Interface review of a minibinder against a thiamine-binding protein domain

The surface covered by the binder has two parts: a strand whose backbone is available for pairing, and a neighbouring helical face that mixes aromatic, aliphatic and charged side chains. It belongs to a bacterial thiamine-binding protein domain-containing protein. All structures and binding effects described here are inferred by computation, not measured.

Target sequence: MKVIVDLCVVPIDVGVSVSKYVAECQKVLQDAGLEHQLHAYGTNIEGEWDDVFAAIKRCHERVHALGAPRITTTIKVGTRTDREQSMQDKIDSVTESRP

Starting binder, 93 residues: SDLFDIVLDKLEDIIAQAKDEEATITIELNADAANIKPGDILAKIEVDDADKFPLFREAFGDADNVYLVLYKEADGSVGSYIEDEDGNRVYLN

Computed backbone of the complex, before any changes:
Amino acid sequence: MKVIVDLCVVPIDVGVSVSKYVAECQKVLQDAGLEHQLHAYGTNIEGEWDDVFAAIKRCHERVHALGAPRITTTIKVGTRTDREQSMQDKIDSVTESRP
Amino acid sequence: SDLFDIVLDKLEDIIAQAKDEEATITIELNADAANIKPGDILAKIEVDDADKFPLFREAFGDADNVYLVLYKEADGSVGSYIEDEDGNRVYLN
């Protein structure tokens, strides 16, 4: 299942600099080979459900490992079910055209 | 980490029911695992366009903003309920 995600990981009780946590998450996404784009309010990520959420889990683990004891993570998930459904509809149409 | 797996399972079921349209889901996670007690909220998932999902539509009709809430039960398991903007709850197990 293809998804489009807007990810915002907010470490809590970490002092004044959050840029290292943002950079670490970008590195996780890059290492996962995911399409991603950093913007002013978070990071847009596109890919398969399992791949995207595995990378988000890894970002969470990396932020904790950098010393953040608490994290608030906001994940806005939009499915691309229209595209997946279109491919599925074409397959189903061929399969179901002659009952 | 176990929380992510539980959230993924719940999200996958919800999204699989929305076959024809993009769904917008906002997830807020409480990652303070050392201080989690029975009754604490582990995750709160806001679902936009909730009437696209049979689970929410059957419980709340055309409600625009519906929440799936995961919480810690006294026996250590993860409980869940759905909730509308007015605080009406339907427990799922």
């Amino acid at each position: 299942m293809k998804v489009i995600v807007d990810l915002c990981v907010v470490p809590i009780d970490v002092g004044v600099s959050v840029s290292k946590y943002v950079a670490e998450c970008q590195k996780v996404l890059q290492d996962a080979g995911l399409e991603h784009q950093l913007h002013a309010y978070g990071t847009n990520i596109e890919g398969e459900w399992d791949d995207v959420f595995a990378a988000i889990k890894r970002c969470h683990e990396r932020v904790h490992a950098l010393g953040a004891p608490r994290i608030t993570t906001t994940i806005k998930v939009g499915t691309r079910t229209d595209r997946e459904q279109s491919m599925q509809d074409k397959i189903d149409s061929v399969t179901e055209s002659r009952p | 980490s176990d929380l992510f797996d539980i959230v993924l399972d719940k999200l996958e079921d919800i999204i699989a029911q929305a076959k024809d349209e993009e769904a917008t889901i906002t997830i807020e996670l409480n990652a303070d695992a050392a201080n989690i007690k029975p009754g604490d909220i582990l995750a709160k998932i806001e679902v936009d366009d909730a009437d696209k999902f049979p689970l929410f539509r059957e419980a709340f009709g055309d409600a625009d903003n519906v929440y799936l809430v995961l919480y810690k039960e006294a026996d250590g398991s993860v409980g869940s309920y759905i909730e509308d903007e007015d605080g009406n709850r339907v427990y799922l197990n």

The binder lays its first helix across target W49, F53 and K57, and pairs its first strand with target I75, V77 and T79. Target residues are always labelled as such, and all others are the binder's. Each step makes its swaps in the reference, the best design up to that point, and is compared with it.

Step 1 makes E22->D in the loop before the first strand and L29->R within that strand. E22 grazes target T79 and R80, while L29 lightly touches target H60 and I71 to T73. The variant shows a loss of predicted affinity. It has no reliable pose, so contacts cannot explain the result.

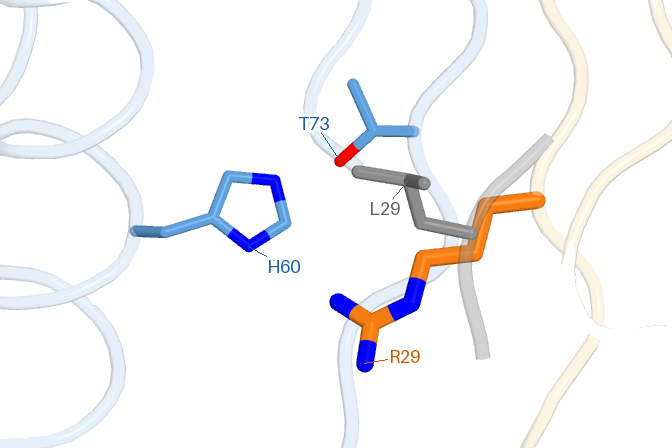
L29->R beside target H60 and T73, with the old side chain gray, the new one orange and target residues blue. Dashes in these pictures mark polar contacts in a single prediction; the text follows the consensus of the predictions, so the two can differ.

Step 2 combines E12->F in the helix with I27->W in the strand. E12 rests against target W49, and I27 meets target I75 through both backbone and side chain. For this binder, the pair is predicted to be roughly binding-neutral, and it is not kept. F12 touches target M1 as well as W49, and W27 retains the old contacts. Both sites seem to have room for an aromatic ring.

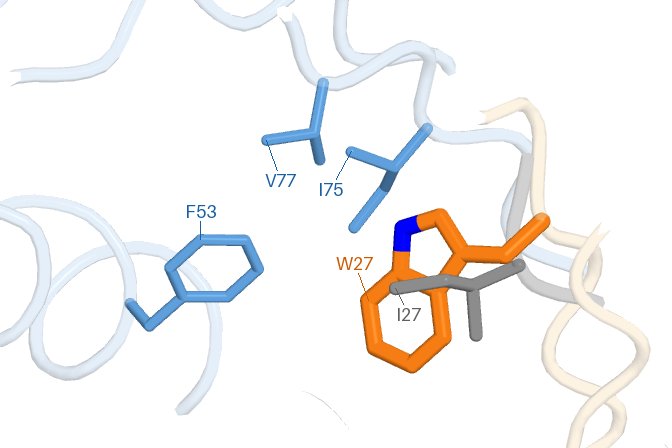
I27->W with target F53, I75 and V77.

Step 3 tries E22->Y and I25->D. E22 lies at the fringe of target T79 and R80, and I25 pairs its backbone with target V77. After these swaps, predicted affinity is much lower. No dependable pose emerges. Aspartate is a poor strand former and would put charge beside a hydrophobic valine, a plausible cause, though the tyrosine may contribute.

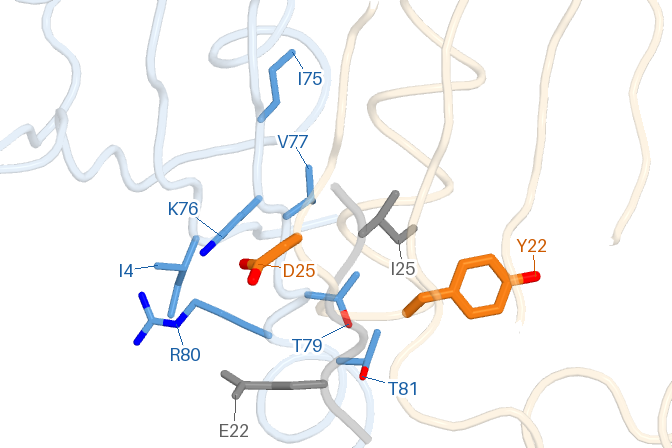
E22->Y and I25->D, laid onto the reference pose, near target V77, T79 and R80.

Step 4 changes two helix residues, L8->S and E12->K. L8 leans on target F53, and E12 on target W49. The computed call is far better, and this variant becomes the reference. S8 hydrogen-bonds to target W49 while still touching target F53. K12 lies against target W49 and forms a salt bridge with target D50. Nearby, F4 gains packing with target F53, and D5 with target K57. A smaller residue at 8 may let the helix settle closer, while lysine complements an acid that glutamate would repel. Neither swap is tested alone.

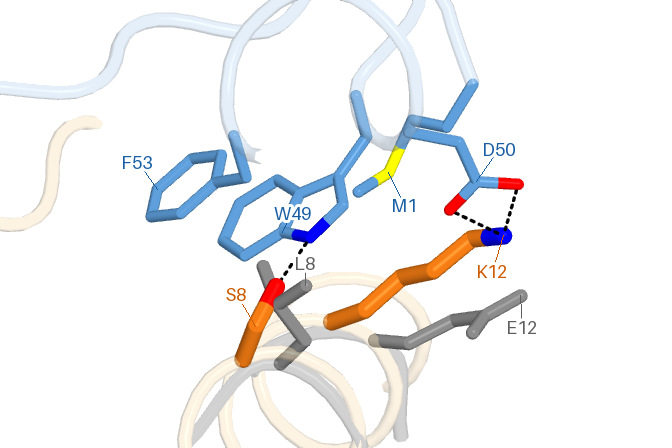
L8->S and E12->K with target M1, W49, D50 and F53.

Step 5 makes A16->E in the helix and E21->P in the loop. A16 just reaches target M1. E21 makes backbone hydrogen bonds with target T81 and sits against the like-charged target D82. The result is a predicted affinity loss. E16 packs against target M1, P21 bonds through its backbone to target T79 instead, and I15 leaves target V77. Proline may restrict the loop unfavorably.

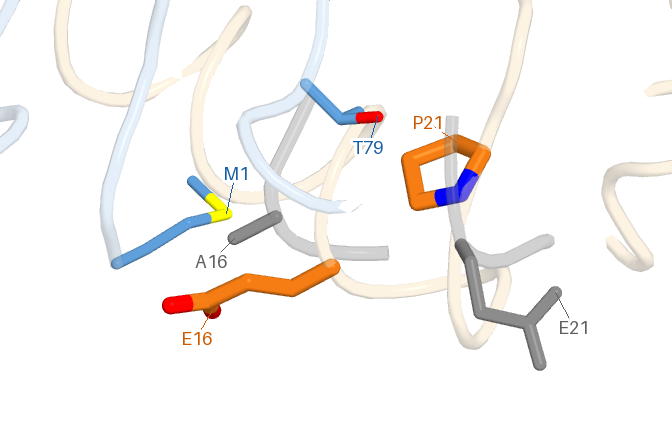
A16->E and E21->P with target M1 and T79, the old binder laid onto the new pose.

Step 6 pairs K12->Q with E22->W. In the reference, K12 touches target W49 and bridges to target D50, while E22 bridges to target R80. For this binder, the swaps are predicted to hinder binding severely. Q12 contacts target M1 and W49, and W22 spreads over target I4, G78, M87 and K90. Both salt bridges are gone, and the added packing apparently cannot replace them.

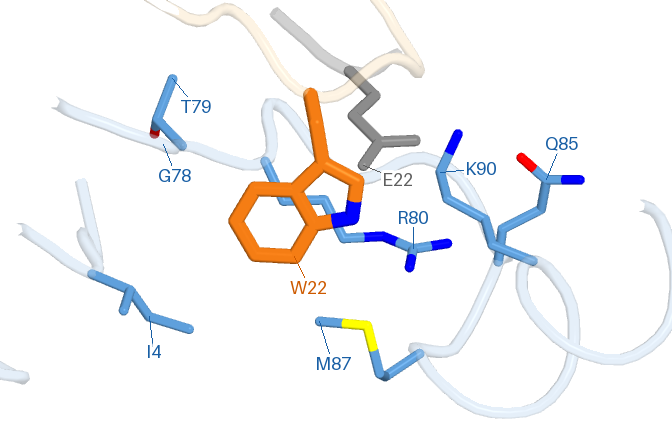
E22->W among target I4, G78, R80, M87 and K90.

Step 7 introduces E21->N and A23->E, where the loop enters the strand. The old residues pair their backbones with target T81 and T79, respectively. After the change, modelled affinity is far lower. N21 has no lasting contact, and E23 only brushes target T79. This end of the pairing seems to come loose, which a new salt bridge from D32 to target R70 does not offset.

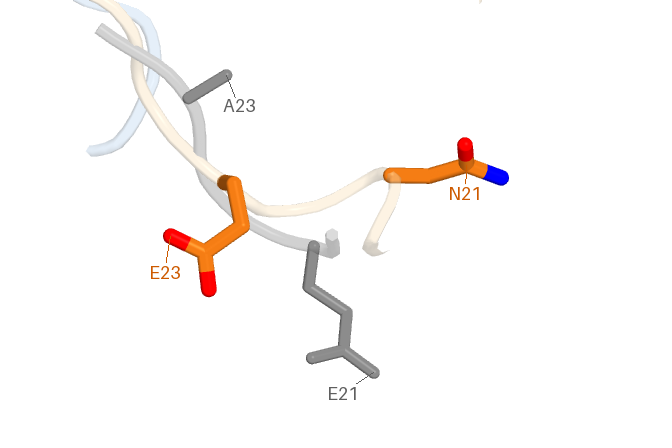
E21->N and A23->E, the old binder laid onto the new pose, with no target residue close enough to draw.

Step 8 makes L29->G and D32->P at the strand's other end. L29 pairs with the backbone of target T73, and D32 skims target P69 and R70. The prediction comes out far worse. G29 keeps only a faint contact with target I71, and P32 with target H64. Glycine is flexible and proline lacks a backbone NH, so either could undermine the strand.

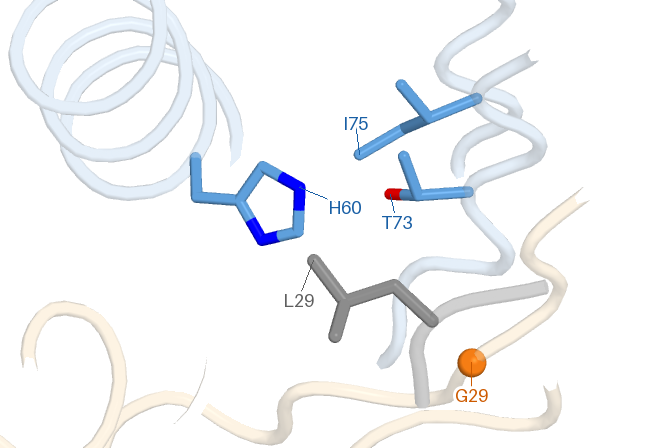
L29->G with target H60, T73 and I75.

Step 9 tries E21->R and I25->M. E21 bonds to target T81 beside target D82, and I25 pairs with target V77. Predicted affinity is near parity, and the reference stays. M25 preserves the pairing, while R21 makes a backbone bond to target T79. Losing the bonds from 21 to target T81 thus appears tolerable, perhaps helped here by relief of the charge repulsion.

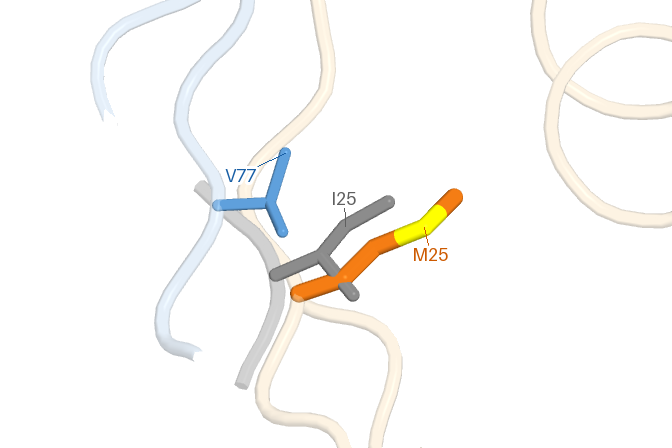
I25->M beside target V77.

Step 10 combines K12->T with E28->D. K12 engages target W49 and D50, and E28, in the strand, has only glancing contact with target T72 and T73. These swaps are expected to hinder binding greatly. T12 hydrogen-bonds to target W49 and D28 bridges to target R70, but the link to target D50 is lost. As in step 6, this suggests that the lysine's charge matters, although the shorter acid at 28 could also cost something.

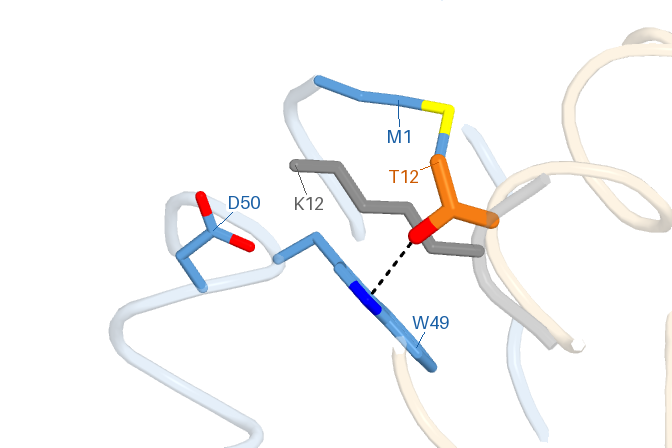
K12->T with target M1, W49 and D50.

Step 11 makes A16->E and I25->A. A16 is in marginal contact with target M1, and I25 is paired with target V77. After these swaps, predicted affinity is higher, and both are carried into the new reference. E16 rests on target M1 and A25 holds the pairing. A23 adds a hydrogen bond to target T79, E28 adds one to target T74, and I27 reaches target V77 as I15 leaves it. Alanine may let the strand seat more closely. E16 also appears in step 5, so it does not ensure a gain.

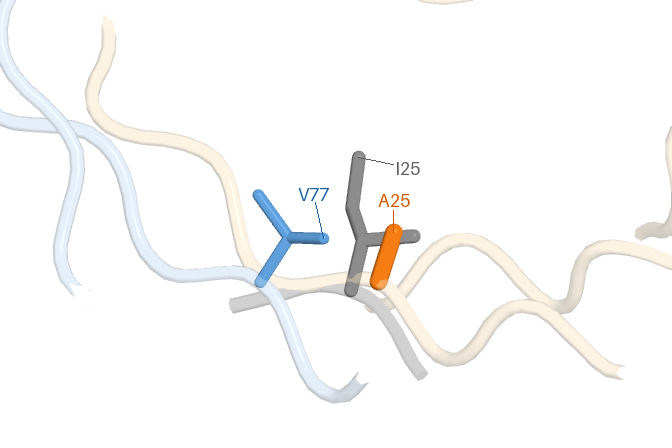
I25->A beside target V77.

Step 12 alters the strand with T24->M and I27->S. T24 grazes target V77, whereas I27 nestles among target F53, I75 and V77 and pairs with target I75. The computed verdict is far worse. The binder cannot be placed with confidence. A small polar serine probably suits this hydrophobic patch poorly, though the methionine's part is unknown.

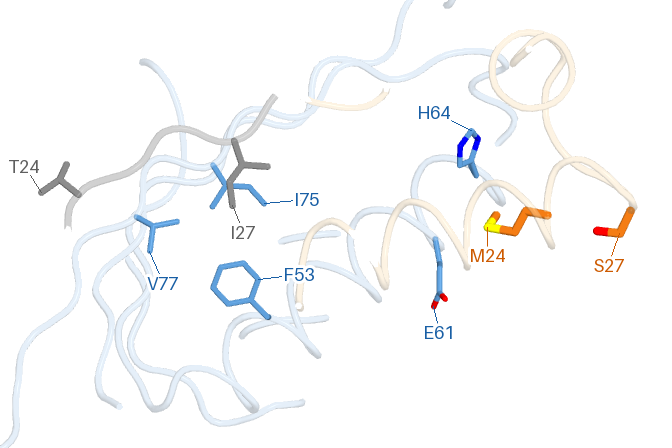
T24->M and I27->S, laid onto the reference pose, with target F53, I75 and V77.

Step 13 brings in L11->M and E22->N. L11, in the helix, contacts target W49, and E22 lies against target R80. The variant shows a large loss of predicted affinity. M11 still touches target W49, but N22 has no stable partner and A23 loses its bonds to target T79. An acid at 22 may help hold the start of the strand in place.

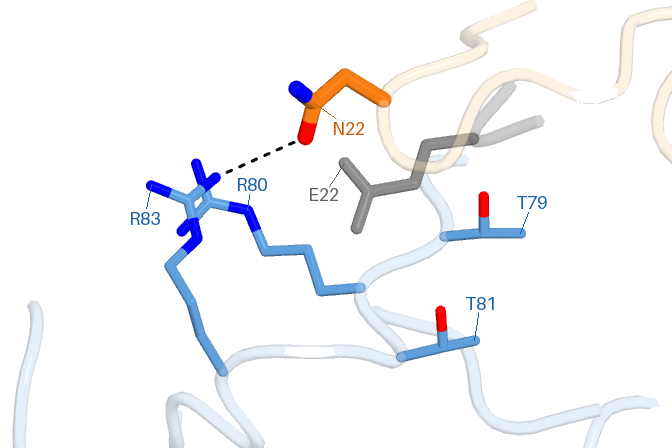
E22->N with target T79, R80, T81 and R83.

Step 14 makes D20->W and E28->S. D20, in the loop, lightly touches target T81 and R83, while E28 packs and hydrogen-bonds with target T74. For this binder, the pair strongly hinders modelled binding. W20 contacts target T79 and D82, and S28 scarcely reaches target I71 and T72. The pose shifts, and A23 and A25 lose their pairing with target T79 and V77, which probably outweighs the new contacts.

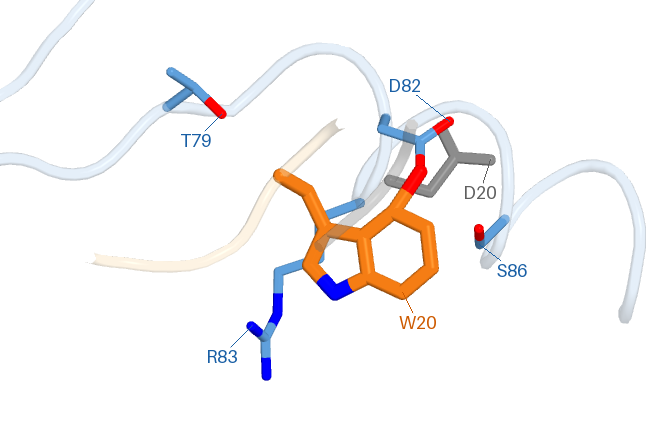
D20->W with target T79, D82, R83 and S86, the old binder laid onto the new pose.

Step 15 changes the helix with F4->S and L11->S. F4 sits among target F53, I56, K57 and I75, and L11 against target W49. Afterwards, expected affinity is much lower. There is no trustworthy pose, but the likely cause is the removal of hydrophobic surface from two points along the helix.

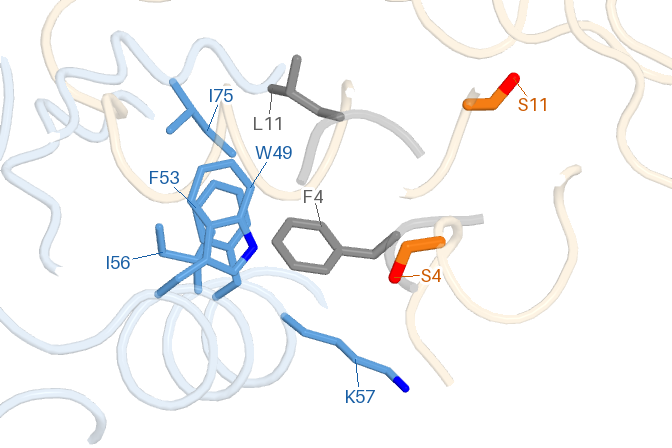
F4->S and L11->S, laid onto the reference pose, with target W49, F53, I56, K57 and I75.

Step 16 tries E22->D and A23->V. E22 touches target R80, and A23 bonds through its backbone to target T79. The predicted call is worse. V23 keeps those bonds, while D22 trades target R80 for the backbone of target T81. Aspartate may be too short to lie along the arginine, although valine's bulk could also matter.

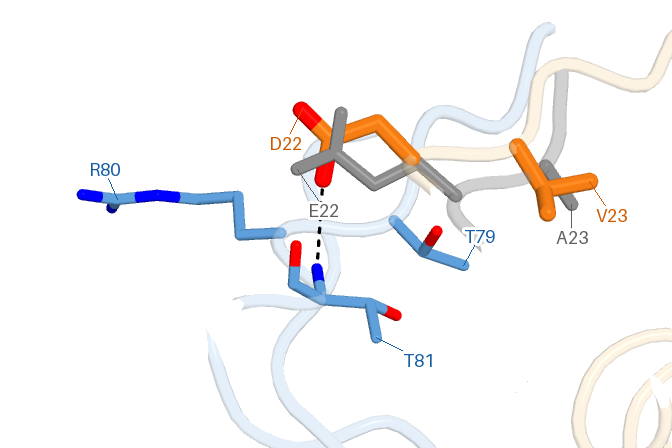
E22->D and A23->V with target T79, R80 and T81.

Step 17 makes D5->P and I15->M, both in the helix. D5 packs and forms a salt bridge with target K57, and I15 touches target M1 and W49. This variant loses predicted affinity. P5 still meets target K57 but cannot pair with its charge, and M15 retains only target W49. The missing contacts, or proline's strain on the helix, could account for the drop.

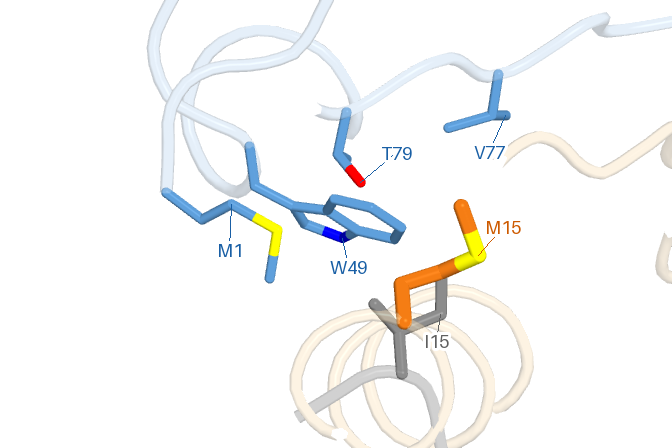
I15->M with target M1, W49, V77 and T79.

Step 18 combines A23->Y and I27->V. A23 pairs with target T79, while I27 pairs with target I75 and packs among target F53, I75 and V77. The swaps are predicted to hinder binding greatly. Both backbone pairings survive, but V27 loses the side-chain packing, Y23 loses the additional bond to target T79, and E28 leaves target T74. Valine may be too short for its site, or tyrosine too large for the strand's start.

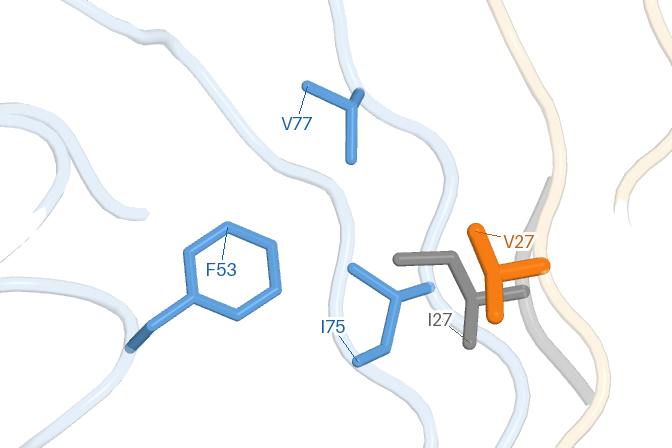
I27->V with target F53, I75 and V77.

Step 19 makes L3->Y in the first helix and K72->L in the binder's third strand. Neither old residue has a persistent target contact. After these swaps, predicted affinity is higher, and the variant becomes the reference. The new residues make no steady contact either. E28 gains packing with target T72 but loses its hydrogen bond to target T74, and I27 loses target F53 and V77. These contacts do not explain the gain, which might arise within the binder's own fold.

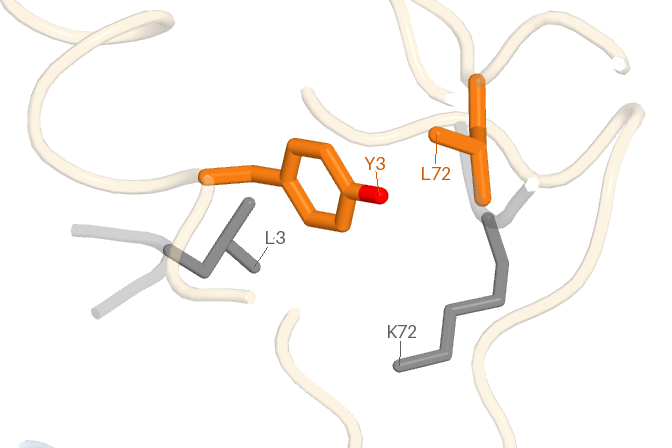
L3->Y and K72->L, with no target residue close enough to draw.

The best design overall is the one from step 19, carrying L3->Y, L8->S, E12->K, A16->E, I25->A and K72->L. It is predicted to bind far better than the start, and its interface is modelled with confidence.

Final sequence: SDYFDIVSDKLKDIIEQAKDEEATATIELNADAANIKPGDILAKIEVDDADKFPLFREAFGDADNVYLVLYLEADGSVGSYIEDEDGNRVYLN

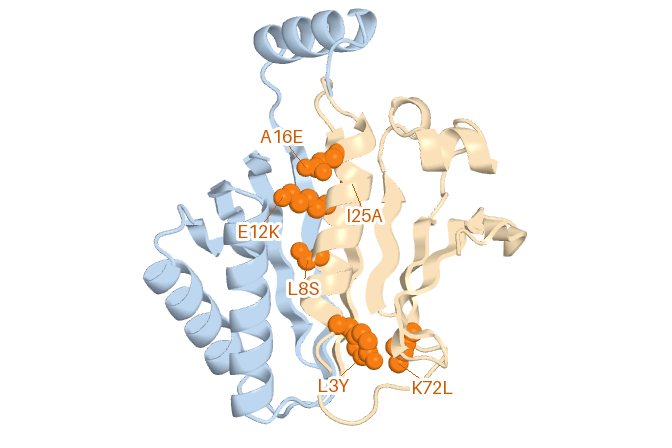
The whole final complex, with the target pale blue, the binder pale orange and side chains that differ from the start as orange spheres.

On the target's helical face, the predictions favor hydrophobic anchors flanked by matching charges. F4 covers target F53, I56, K57 and H60, while L11 and I15 cover target W49. A small hydrogen-bonding serine at 8 and a lysine at 12 together serve target W49 and D50, and an acid at 5 meets target K57.

Along the target's strand, they favor continuous backbone pairing, from binder positions 23, 25, 27, 29, 31 and 33 to target T79, V77, I75, T73, I71 and P69. The preferred side chains are glutamate at 22 for target R80, alanine at 23 and 25, a hydrophobic residue at least as large as isoleucine at 27, glutamate at 28 and leucine at 29. Position 25 also tolerates larger nonpolar residues.

The predictions disfavor polar replacements for the hydrophobic anchors, removal of the charges at 12 and 22, charge at 23, 25 or 29, and glycine or proline in the contacting segments. Bulky loop residues that gain packing at the expense of a salt bridge or strand pairing also fare poorly. Because every swap comes with a partner, each single-position preference remains an inference.